# Reshaping a nanobody's loops against a tetratricopeptide repeat protein

The target is a tetratricopeptide repeat-containing protein from unclassified Candidatus Kentron.

Target sequence: MTIITVMSLAIITVTLSDQETANKKSLLMRLNELGSSALARGRLEIAEDYHQRALIIGKELDDEREIALSLINLGLVANFREELDKAEEYYQRAFAISERLEYKKGMARSLFGFGLLSLDRKDPASARNYWQR

Starting nanobody, numbered sequentially along its chain: QVQLVESGGGLVQPGGSLRLSCAASGSDLAILYAGWYRQAPGEQRESVASMAGRGGTDYADSVKGRFTISRDNAKNTVALQMNSLKPEDTAVYYCHARILSTGDFDNYWGQGTQVTVSS

This is the structural model for those sequences.
Amino acid sequence: MTIITVMSLAIITVTLSDQETANKKSLLMRLNELGSSALARGRLEIAEDYHQRALIIGKELDDEREIALSLINLGLVANFREELDKAEEYYQRAFAISERLEYKKGMARSLFGFGLLSLDRKDPASARNYWQR
Amino acid sequence: QVQLVESGGGLVQPGGSLRLSCAASGSDLAILYAGWYRQAPGEQRESVASMAGRGGTDYADSVKGRFTISRDNAKNTVALQMNSLKPEDTAVYYCHARILSTGDFDNYWGQGTQVTVSS
């Protein structure tokens, strides 16, 4: 086994790992798109399944921004299922991740989710406060 | 591409009624939040009524008991029923929605519809 052959195998291995990561990221994005479509059609259990599968892939990739977005999507589904405590838990987890990362998109979307919860809990003043942030 | 199209504005006498409608064009849309805002000449735009996707509502104090926001998810429409209209309700009314499509959500605004309450 020559030095050139070992370097070639290492390059091939890194290239295949990068391709697997790109494929998983593409699948994650597609699953969240399918979950959004299912939610739009009122298929709440199907929407939850798609977003849960996206969350699993986000964890496999250690992609904390995608984890936060998948959690927000799960929170939205839980909101529509009237599982408000579960929705709150999802939004809180997404906000904690997003705040630590200084991920403004994730923070803004989590705050929007808290506002939706406040309206559904008959507390519009809190909803307005969350959405002003 | 998502577009909001408003209708139902016009001229009405005090005490009259109007129904504003806002239709979201597009497929596979989840309306997460919708609302109506209004702006009278020389004034700032103010929130009139809003609704979360599950039906939680908020109304400005000046319209409570007179205005009702409602939604038809099958038609992707949001309506504002305005009863017992007063001259001070005269304004341009704007539809606003936050809509989830293709895995992401954005804000959308209509172009506005004029409501005039005049004797």
């Amino acid at each position: 086994m020559t030095i050139i052959t070992v370097m070639s195998l290492a390059i091939i291995t890194v290239t295949l790992s990068d391709q697997e990561t790109a494929n998983k990221k593409s699948l994650l994005m597609r699953l969240n798109e399918l979950g959004s479509s299912a939610l739009a059609r009122g298929r709440l259990e199907i929407a939850e399944d798609y977003h849960q599968r996206a969350l699993i892939i986000g964890k496999e990739l250690d992609d904390e921004r995608e984890i936060a977005l998948s959690l927000i999507n799960l929170g939205l589904v839980a909101n529509f299922r009237e599982e408000l405590d579960k929705a709150e838990e999802y939004y809180q987890r997404a906000f904690a991740i997003s705040e630590r990362l200084e991920y403004k998109k994730g923070m803004a979307r989590s705050l929007f989710g808290f506002g939706l919860l406040s309206l559904d809990r008959k507390d519009p003043a809190s909803a307005r406060n969350y959405w002003q942030r | 591409q998502v577009q909001l199209v408003e209708s139902g504005g016009g001229l009405v006498q005090p005490g009259g009624s109007l129904r504003l409608s806002c239709a979201a064009s597009g497929s596979d849309l989840a309306i997460l939040y919708a609302g109506w805002y209004r702006q009278a000449p020389g004034e700032q735009r103010e929130s009139v009524a809003s609704m979360a996707g599950r039906g939680g509502t908020d109304y400005a104090d000046s319209v409570k008991g007179r205005f009702t926001i409602s939604r038809d998810n099958a038609k992707n429409t949001v309506a504002l029923q305005m009863n017992s209209l007063k001259p001070e309700d005269t304004a341009v009314y704007y539809c606003h929605a936050r809509i989830l499509s293709t895995g992401d959500f954005d804000n959308y605004w209509g172009q506005g519809t004029q409501v005039t309450v005049s004797s």

All structures and binding effects here, however plausible, are computed rather than measured.

## 1. D28S, G103N and D104R

The D28S/G103N/D104R variant is likely to bind the target less avidly than the starting design, our first baseline. In the binder's CDR1 loop, Ser28 keeps the hydrogen bond to target Ser37 but cannot replace the aspartate's salt bridge to target Arg41. In CDR3, Arg104 gives up the salt bridges to target Lys105 and Arg109, and Asn103 loses the backbone hydrogen bond to target Ser36. Removing acids that face basic residues is a plausible cause, though no swap is isolated. The baseline stays.

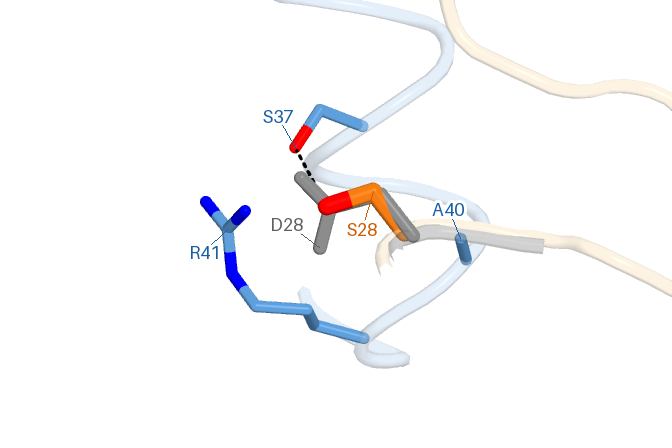
D28S beside target Ser37, Ala40 and Arg41, with the old side chain gray, the new one orange and target residues blue. Only one of the repeated predictions is pictured each time, with dashes for its possible hydrogen bonds; the text goes by what most predictions agree on, which may be fewer bonds.

## 2. Y33F, R54S and T102P

Note that Y33F, R54S and T102P together are expected to strengthen the complex. In CDR1, Phe33 keeps the tyrosine's contacts with target Phe112 and Trp131 and adds target Leu116 and Leu119, a nonpolar patch that may prefer a ring without a hydroxyl. In CDR2, Ser54 trades the arginine's broad contacts, including a salt bridge to target Glu82, for a hydrogen bond to target Asp120. In CDR3, Pro102 rests against target Glu33, which threonine only grazes. All three swaps enter the baseline and share the credit.

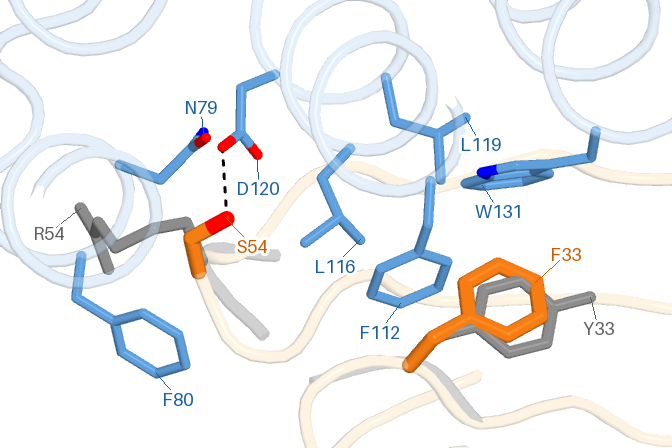
R54S and Y33F among target Asn79, Phe80, Phe112, Leu116, Leu119, Asp120 and Trp131.

## 3. D28L, F33R and T57F

Once D28L, F33R and T57F are introduced, the predicted interaction weakens sharply. No reliable bound arrangement emerges, so we must reason from the old contacts. Leu28 cannot form a salt bridge with target Arg41, and Arg33 would bring a charge into the target's nonpolar patch. Binder Thr57 only skims target Leu119 and Pro124, leaving the effect of a ring there unclear. None of the swaps is kept.

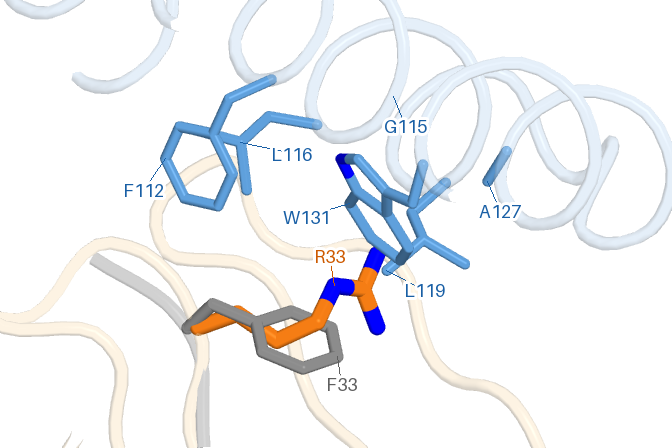
F33R laid onto the baseline's pose, near target Phe112, Leu116, Leu119 and Trp131.

## 4. S54W and P102G

The S54W/P102G variant is predicted to bind less avidly than the baseline. Trp54 still hydrogen-bonds to target Asp120 and spreads over target Asn79, Phe80 and Leu116. Gly102 loses the proline's close fit with target Glu33, while binder Asp104 gains salt bridges to target Lys105 and Arg109. These mostly richer contacts do not explain the decline, although a more flexible CDR3 or crowding at position 54 might. The baseline keeps Ser54 and Pro102.

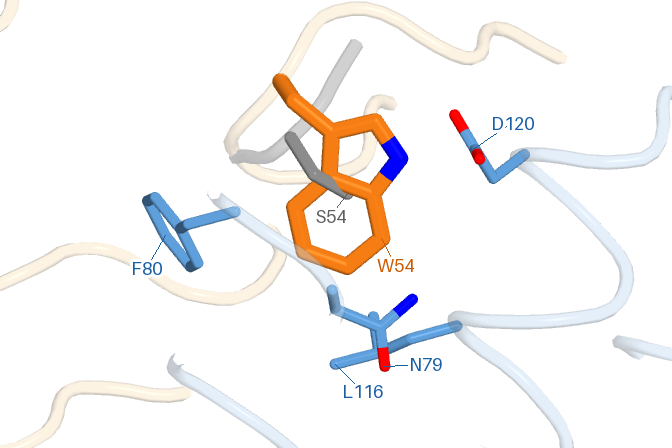
S54W with target Asn79, Phe80, Leu116 and Asp120.

## 5. L32Y, F33R and P102G

L32Y, F33R and P102G are expected to weaken the complex greatly, and the variant cannot be placed on the target with any certainty. In the baseline, Leu32 and Phe33 sit side by side against hydrophobic target residues, including Phe112. Tyrosine adds bulk and a hydroxyl there, arginine adds charge, and glycine removes the ring that meets target Glu33. F33R is shared with variant 3, making it a suspect without proving it responsible. The baseline stands.

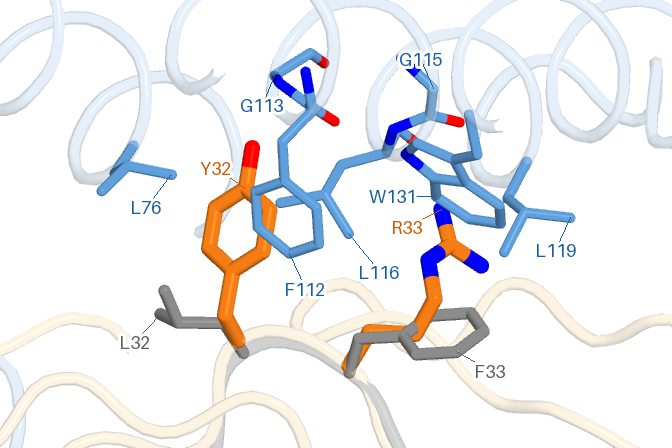
L32Y and F33R laid onto the baseline's pose, near target Leu76, Phe112, Leu116, Leu119 and Trp131.

## 6. F33D

Once F33D is introduced, the modelled interaction becomes far weaker, again with no dependable bound structure. This time position 33 is isolated. Its ring lies against target Phe112, Leu116, Leu119 and Trp131, whereas aspartate is too short to cover that surface and costly to strip of water. Together with the arginine variants, this suggests that the patch needs a hydrophobic partner and tolerates neither charge. Phe33 stays.

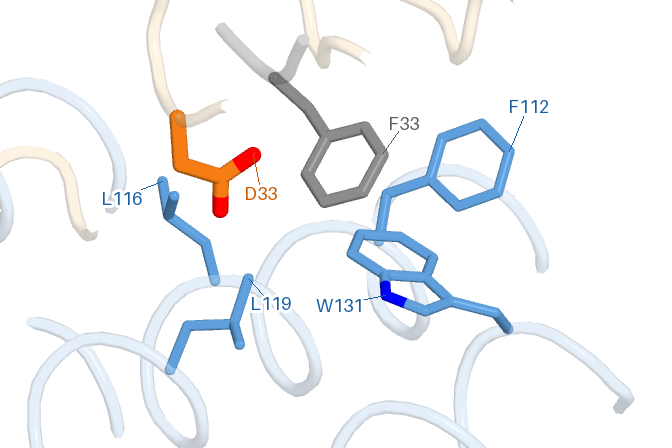
F33D with target Phe112, Leu116, Leu119 and Trp131.

## 7. S54Y, G55P and R98Y

The S54Y/G55P/R98Y variant is likely to bind far less avidly than the baseline. Tyr54 leans on target Glu82 and Asp120 without the serine's hydrogen bond, Pro55 makes no lasting contact, and binder Gly56 loses its backbone hydrogen bond to target Asp120. In CDR3, Tyr98 meets target Phe112 as the arginine does. A bulky ring beside a rigid proline may distort the CDR2 turn, but the swap at 98 could also contribute. All three are dropped.

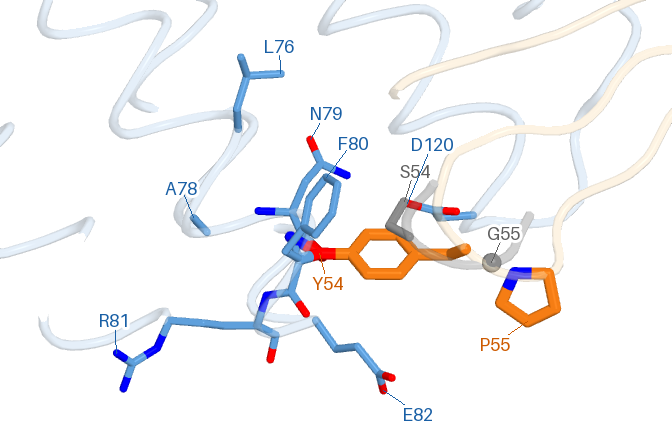
S54Y and G55P near target Asn79, Phe80, Glu82 and Asp120.

## 8. D28H

Note that D28H is expected to weaken the complex. His28 still touches target Arg41, but both the salt bridge to it and the hydrogen bond to target Ser37 disappear. A mostly neutral ring appears to be a poor substitute for a carboxylate beside this basic residue, which supports our reading of variant 1. The baseline retains Asp28.

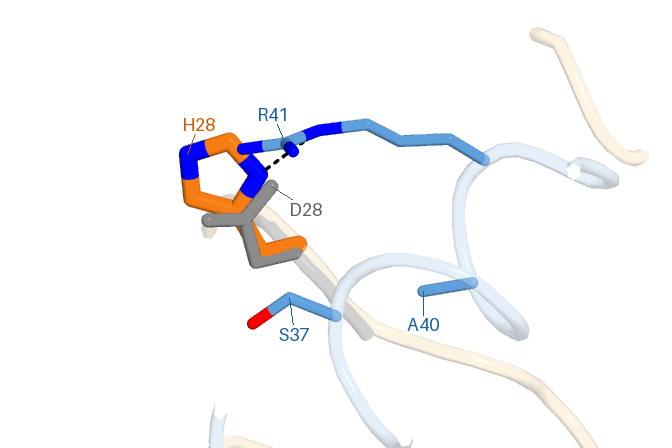
D28H with target Ser37, Ala40 and Arg41.

## 9. F105M

Once F105M is introduced, the predicted interaction strengthens. In CDR3, Phe105 contacts target Leu76, Arg109 and Phe112, while Met105 keeps only the contact with Arg109. The contacts therefore do not account for the gain. One possibility is that a flexible nonpolar chain fits this spot with less strain than a rigid ring. Met105 joins the baseline.

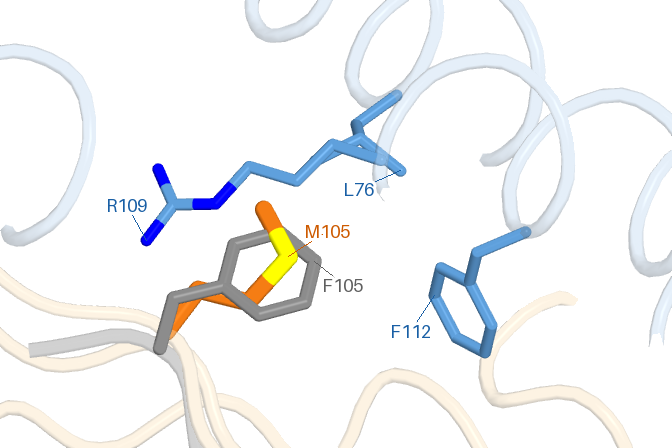
F105M with target Leu76, Arg109 and Phe112.

## 10. A30L and G103K

The A30L/G103K variant is predicted to bind more avidly than the baseline. In CDR1, Ala30 reaches only target Ala40, whereas Leu30 extends to target Leu39 and Phe80, covering more nonpolar surface. Lys103 settles against target Glu33, which glycine hardly reaches; their charges are complementary, although no salt bridge is modelled.

Elsewhere, binder Ser54 and Met105 gain contacts with target Phe80 and Phe112 respectively, and binder Asp104 forms a salt bridge with target Arg109. Either swap could drive the gain, and both are carried forward.

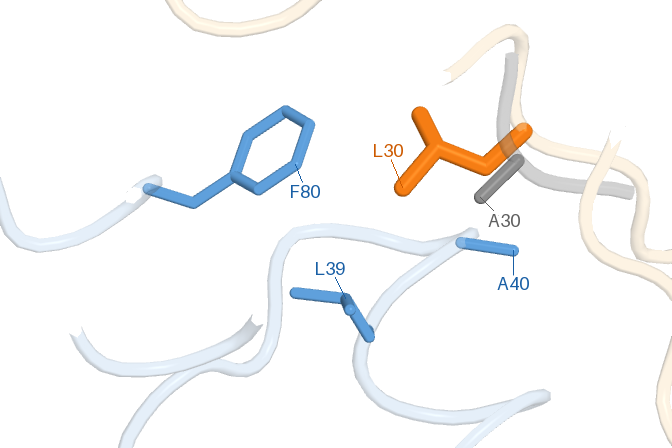
A30L with target Leu39, Ala40 and Phe80.

## 11. S54D

S54D is expected to weaken the complex severely. Ser54 touches target Phe80 and hydrogen-bonds to target Asp120, while Asp54 places its own negative charge beside that carboxylate. The backbone bond from binder Gly56 to Asp120 also breaks. Repulsion probably pushes the turn away, showing how one mismatched charge can cost a neighbor its contact too. Ser54 stays.

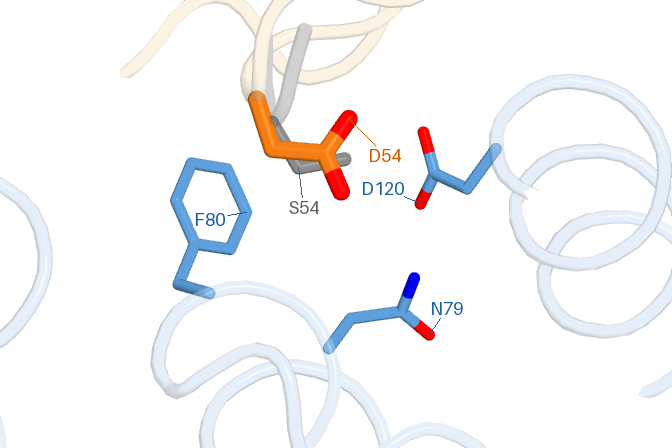
S54D with target Asn79, Phe80 and Asp120.

## 12. L30A, S54R and K103S

With L30A, S54R and K103S in place, the computed interaction weakens. Ala30 retreats from target Leu39 and Phe80, and Ser103 scarcely meets target Glu33. Arg54 gains a salt bridge to target Glu82 and a hydrogen bond to the backbone of target Phe80, but gives up the bond to target Asp120. The new polar contacts apparently fail to repay these losses, so the baseline is unchanged.

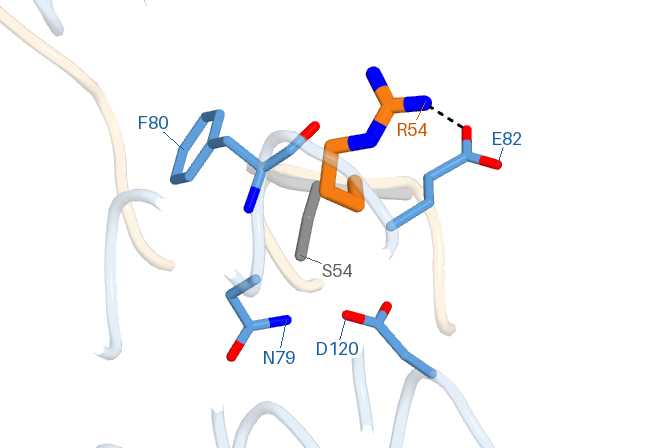
S54R with target Asn79, Phe80, Glu82 and Asp120.

## 13. G56Y, R98Y and M105K

The G56Y/R98Y/M105K variant is likely to bind much less avidly than the baseline. Tyr56 contacts target Leu119 but lacks the glycine's backbone bond to target Asp120. Tyr98 remains against target Phe112, while Lys105 leaves target Arg109 and Phe112, perhaps repelled by the arginine. The binder shifts, gaining other CDR3 contacts as its Leu30 and Ser54 slip off target Phe80. So broad a rearrangement cannot be assigned to one swap, and none is kept.

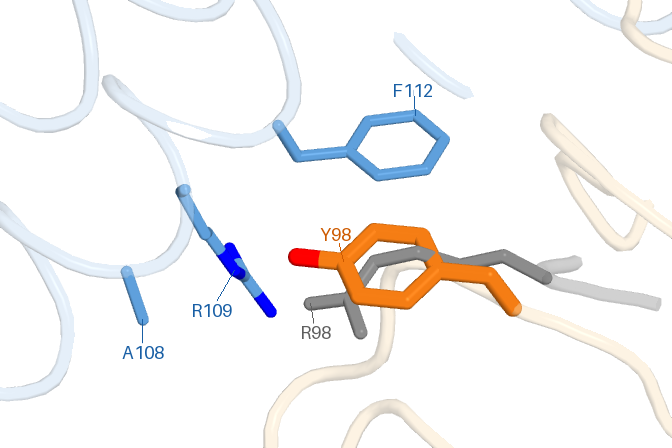
R98Y with target Ala108, Arg109 and Phe112.

## 14. L30V, S54N and K103Y

Note that L30V, S54N and K103Y are expected to weaken the complex greatly. Val30 and Tyr103 keep their predecessors' partners, and Asn54 bonds to target Asp120 and the backbone of target Asn79. The likelier explanation lies at unchanged positions: binder Phe33 loses target Leu119, binder Met105 loses target Phe112, and binder Gly56 no longer bonds to target Asp120. Swaps that look harmless locally can disturb the wider fit. The baseline stands.

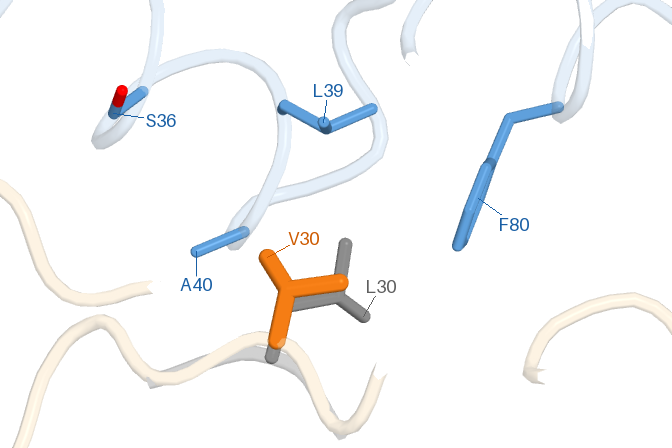
L30V with target Ser36, Leu39, Ala40 and Phe80.

## 15. G53Y, R98S and L100F

Once G53Y, R98S and L100F are introduced, the predicted interaction weakens sharply. Tyr53 presses on target Phe80, which glycine only brushes, and Ser98 touches target Trp131 as well as Phe112. Phe100 extends beyond the leucine's partner, target Ser36, to target Leu39, Ala40 and Leu76. However, the binder moves, separating its Leu30 from target Leu39 and its Phe33 from target Phe112. The added rings may displace better-fitting contacts. None of these swaps is retained.

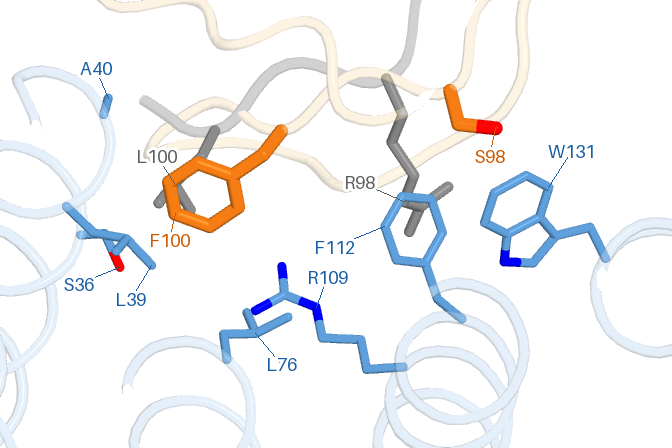
L100F and R98S among target Ser36, Leu39, Ala40, Leu76, Arg109, Phe112 and Trp131.

## 16. D58L

The D58L variant is predicted to bind about as well as the baseline. In CDR2, Leu58 keeps the contact with target Pro124 and lies along target Arg128 in place of the aspartate's salt bridge. Binder Met105 also loses touch with target Phe112. Either this salt bridge contributes little or the new packing compensates for it. With no clear gain, Asp58 stays.

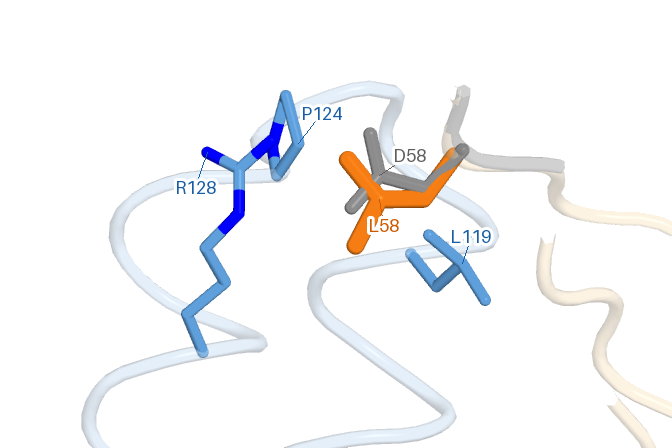
D58L with target Leu119, Pro124 and Arg128.

## 17. D28G, L30I and R98Y

D28G, L30I and R98Y are expected to leave the complex far weaker. Gly28 forfeits the hydrogen bond to target Ser37 and the salt bridge to target Arg41. Ile30 keeps the leucine's partners, and Tyr98 stays against target Phe112, although binder Ser54 and Met105 lose packing. Replacing Arg98 removes a positive charge near target Arg109, yet every variant that does so fares badly. Because other swaps always accompany it, the arginine's value remains an inference. The baseline holds.

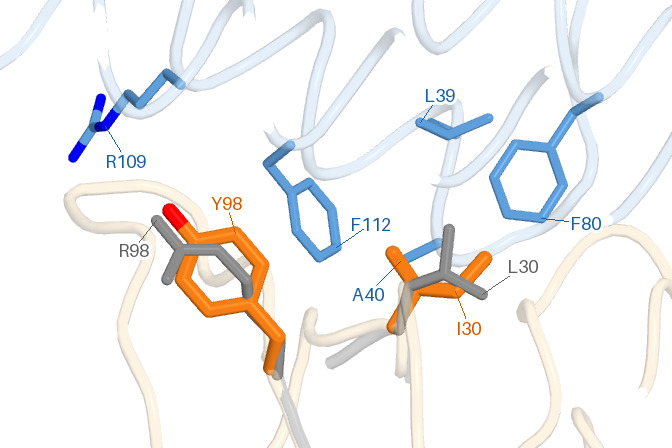
L30I and R98Y with target Leu39, Ala40, Phe80, Arg109 and Phe112.

## 18. K103H

Once K103H is introduced, the modelled interaction persists essentially unaltered. His103 rests against target Glu33 as the lysine does and adds a hydrogen bond to it. That bond may merely replace one to water, or offset the loss of the lysine's charge. Lys103 is retained.

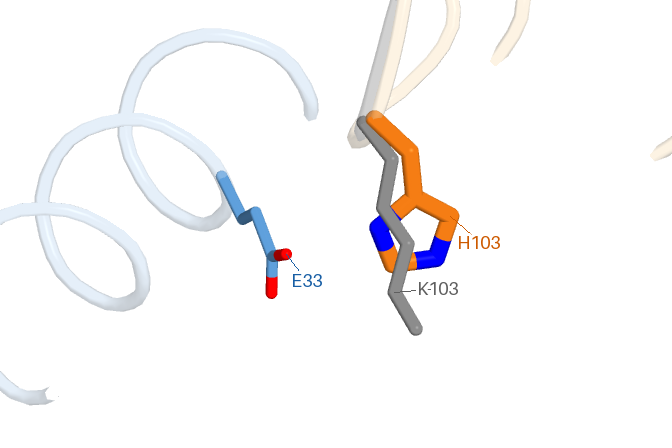
K103H with target Glu33.

## What this target wants from a binder

The best design overall is variant 10, which carries A30L, Y33F, R54S, T102P, G103K and F105M and is predicted to bind far better than the starting nanobody.

Final sequence: QVQLVESGGGLVQPGGSLRLSCAASGSDLLILFAGWYRQAPGEQRESVASMAGSGGTDYADSVKGRFTISRDNAKNTVALQMNSLKPEDTAVYYCHARILSPKDMDNYWGQGTQVTVSS

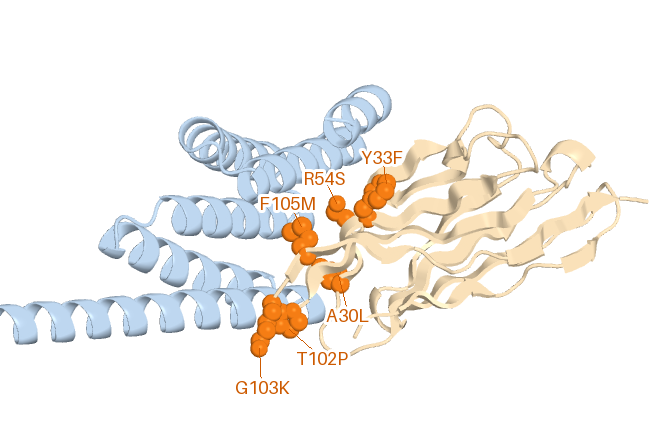
The whole final complex, with the target pale blue, the binder pale orange and side chains that differ from the start as orange spheres.

The predictions favor a hydrophobic core supplied by CDR1. Binder Phe33 covers target Phe112, Leu116, Leu119 and Trp131, Leu32 spans target Phe80 and Phe112, and Leu30 reaches target Leu39, Ala40 and Phe80. In CDR3, flexible methionine is preferred to phenylalanine at 105.

Around that core, they favor an aspartate at binder position 28 for target Ser37 and Arg41, and a small, neutral serine at 54 with glycine at 56 for hydrogen bonding to target Asp120. Binder Arg98, Pro102 and Asp104 look worth keeping, though none is tested alone. There is more freedom at 58, which accepts aspartate or leucine, and at 103, which accepts lysine or histidine.

The predictions disfavor a charge at binder position 33, an acid at 54 and loss of the acid at 28. They also disfavor combinations that put bulky residues into the CDR2 turn or break the Gly56 backbone bond, even when the new side chains make contacts of their own.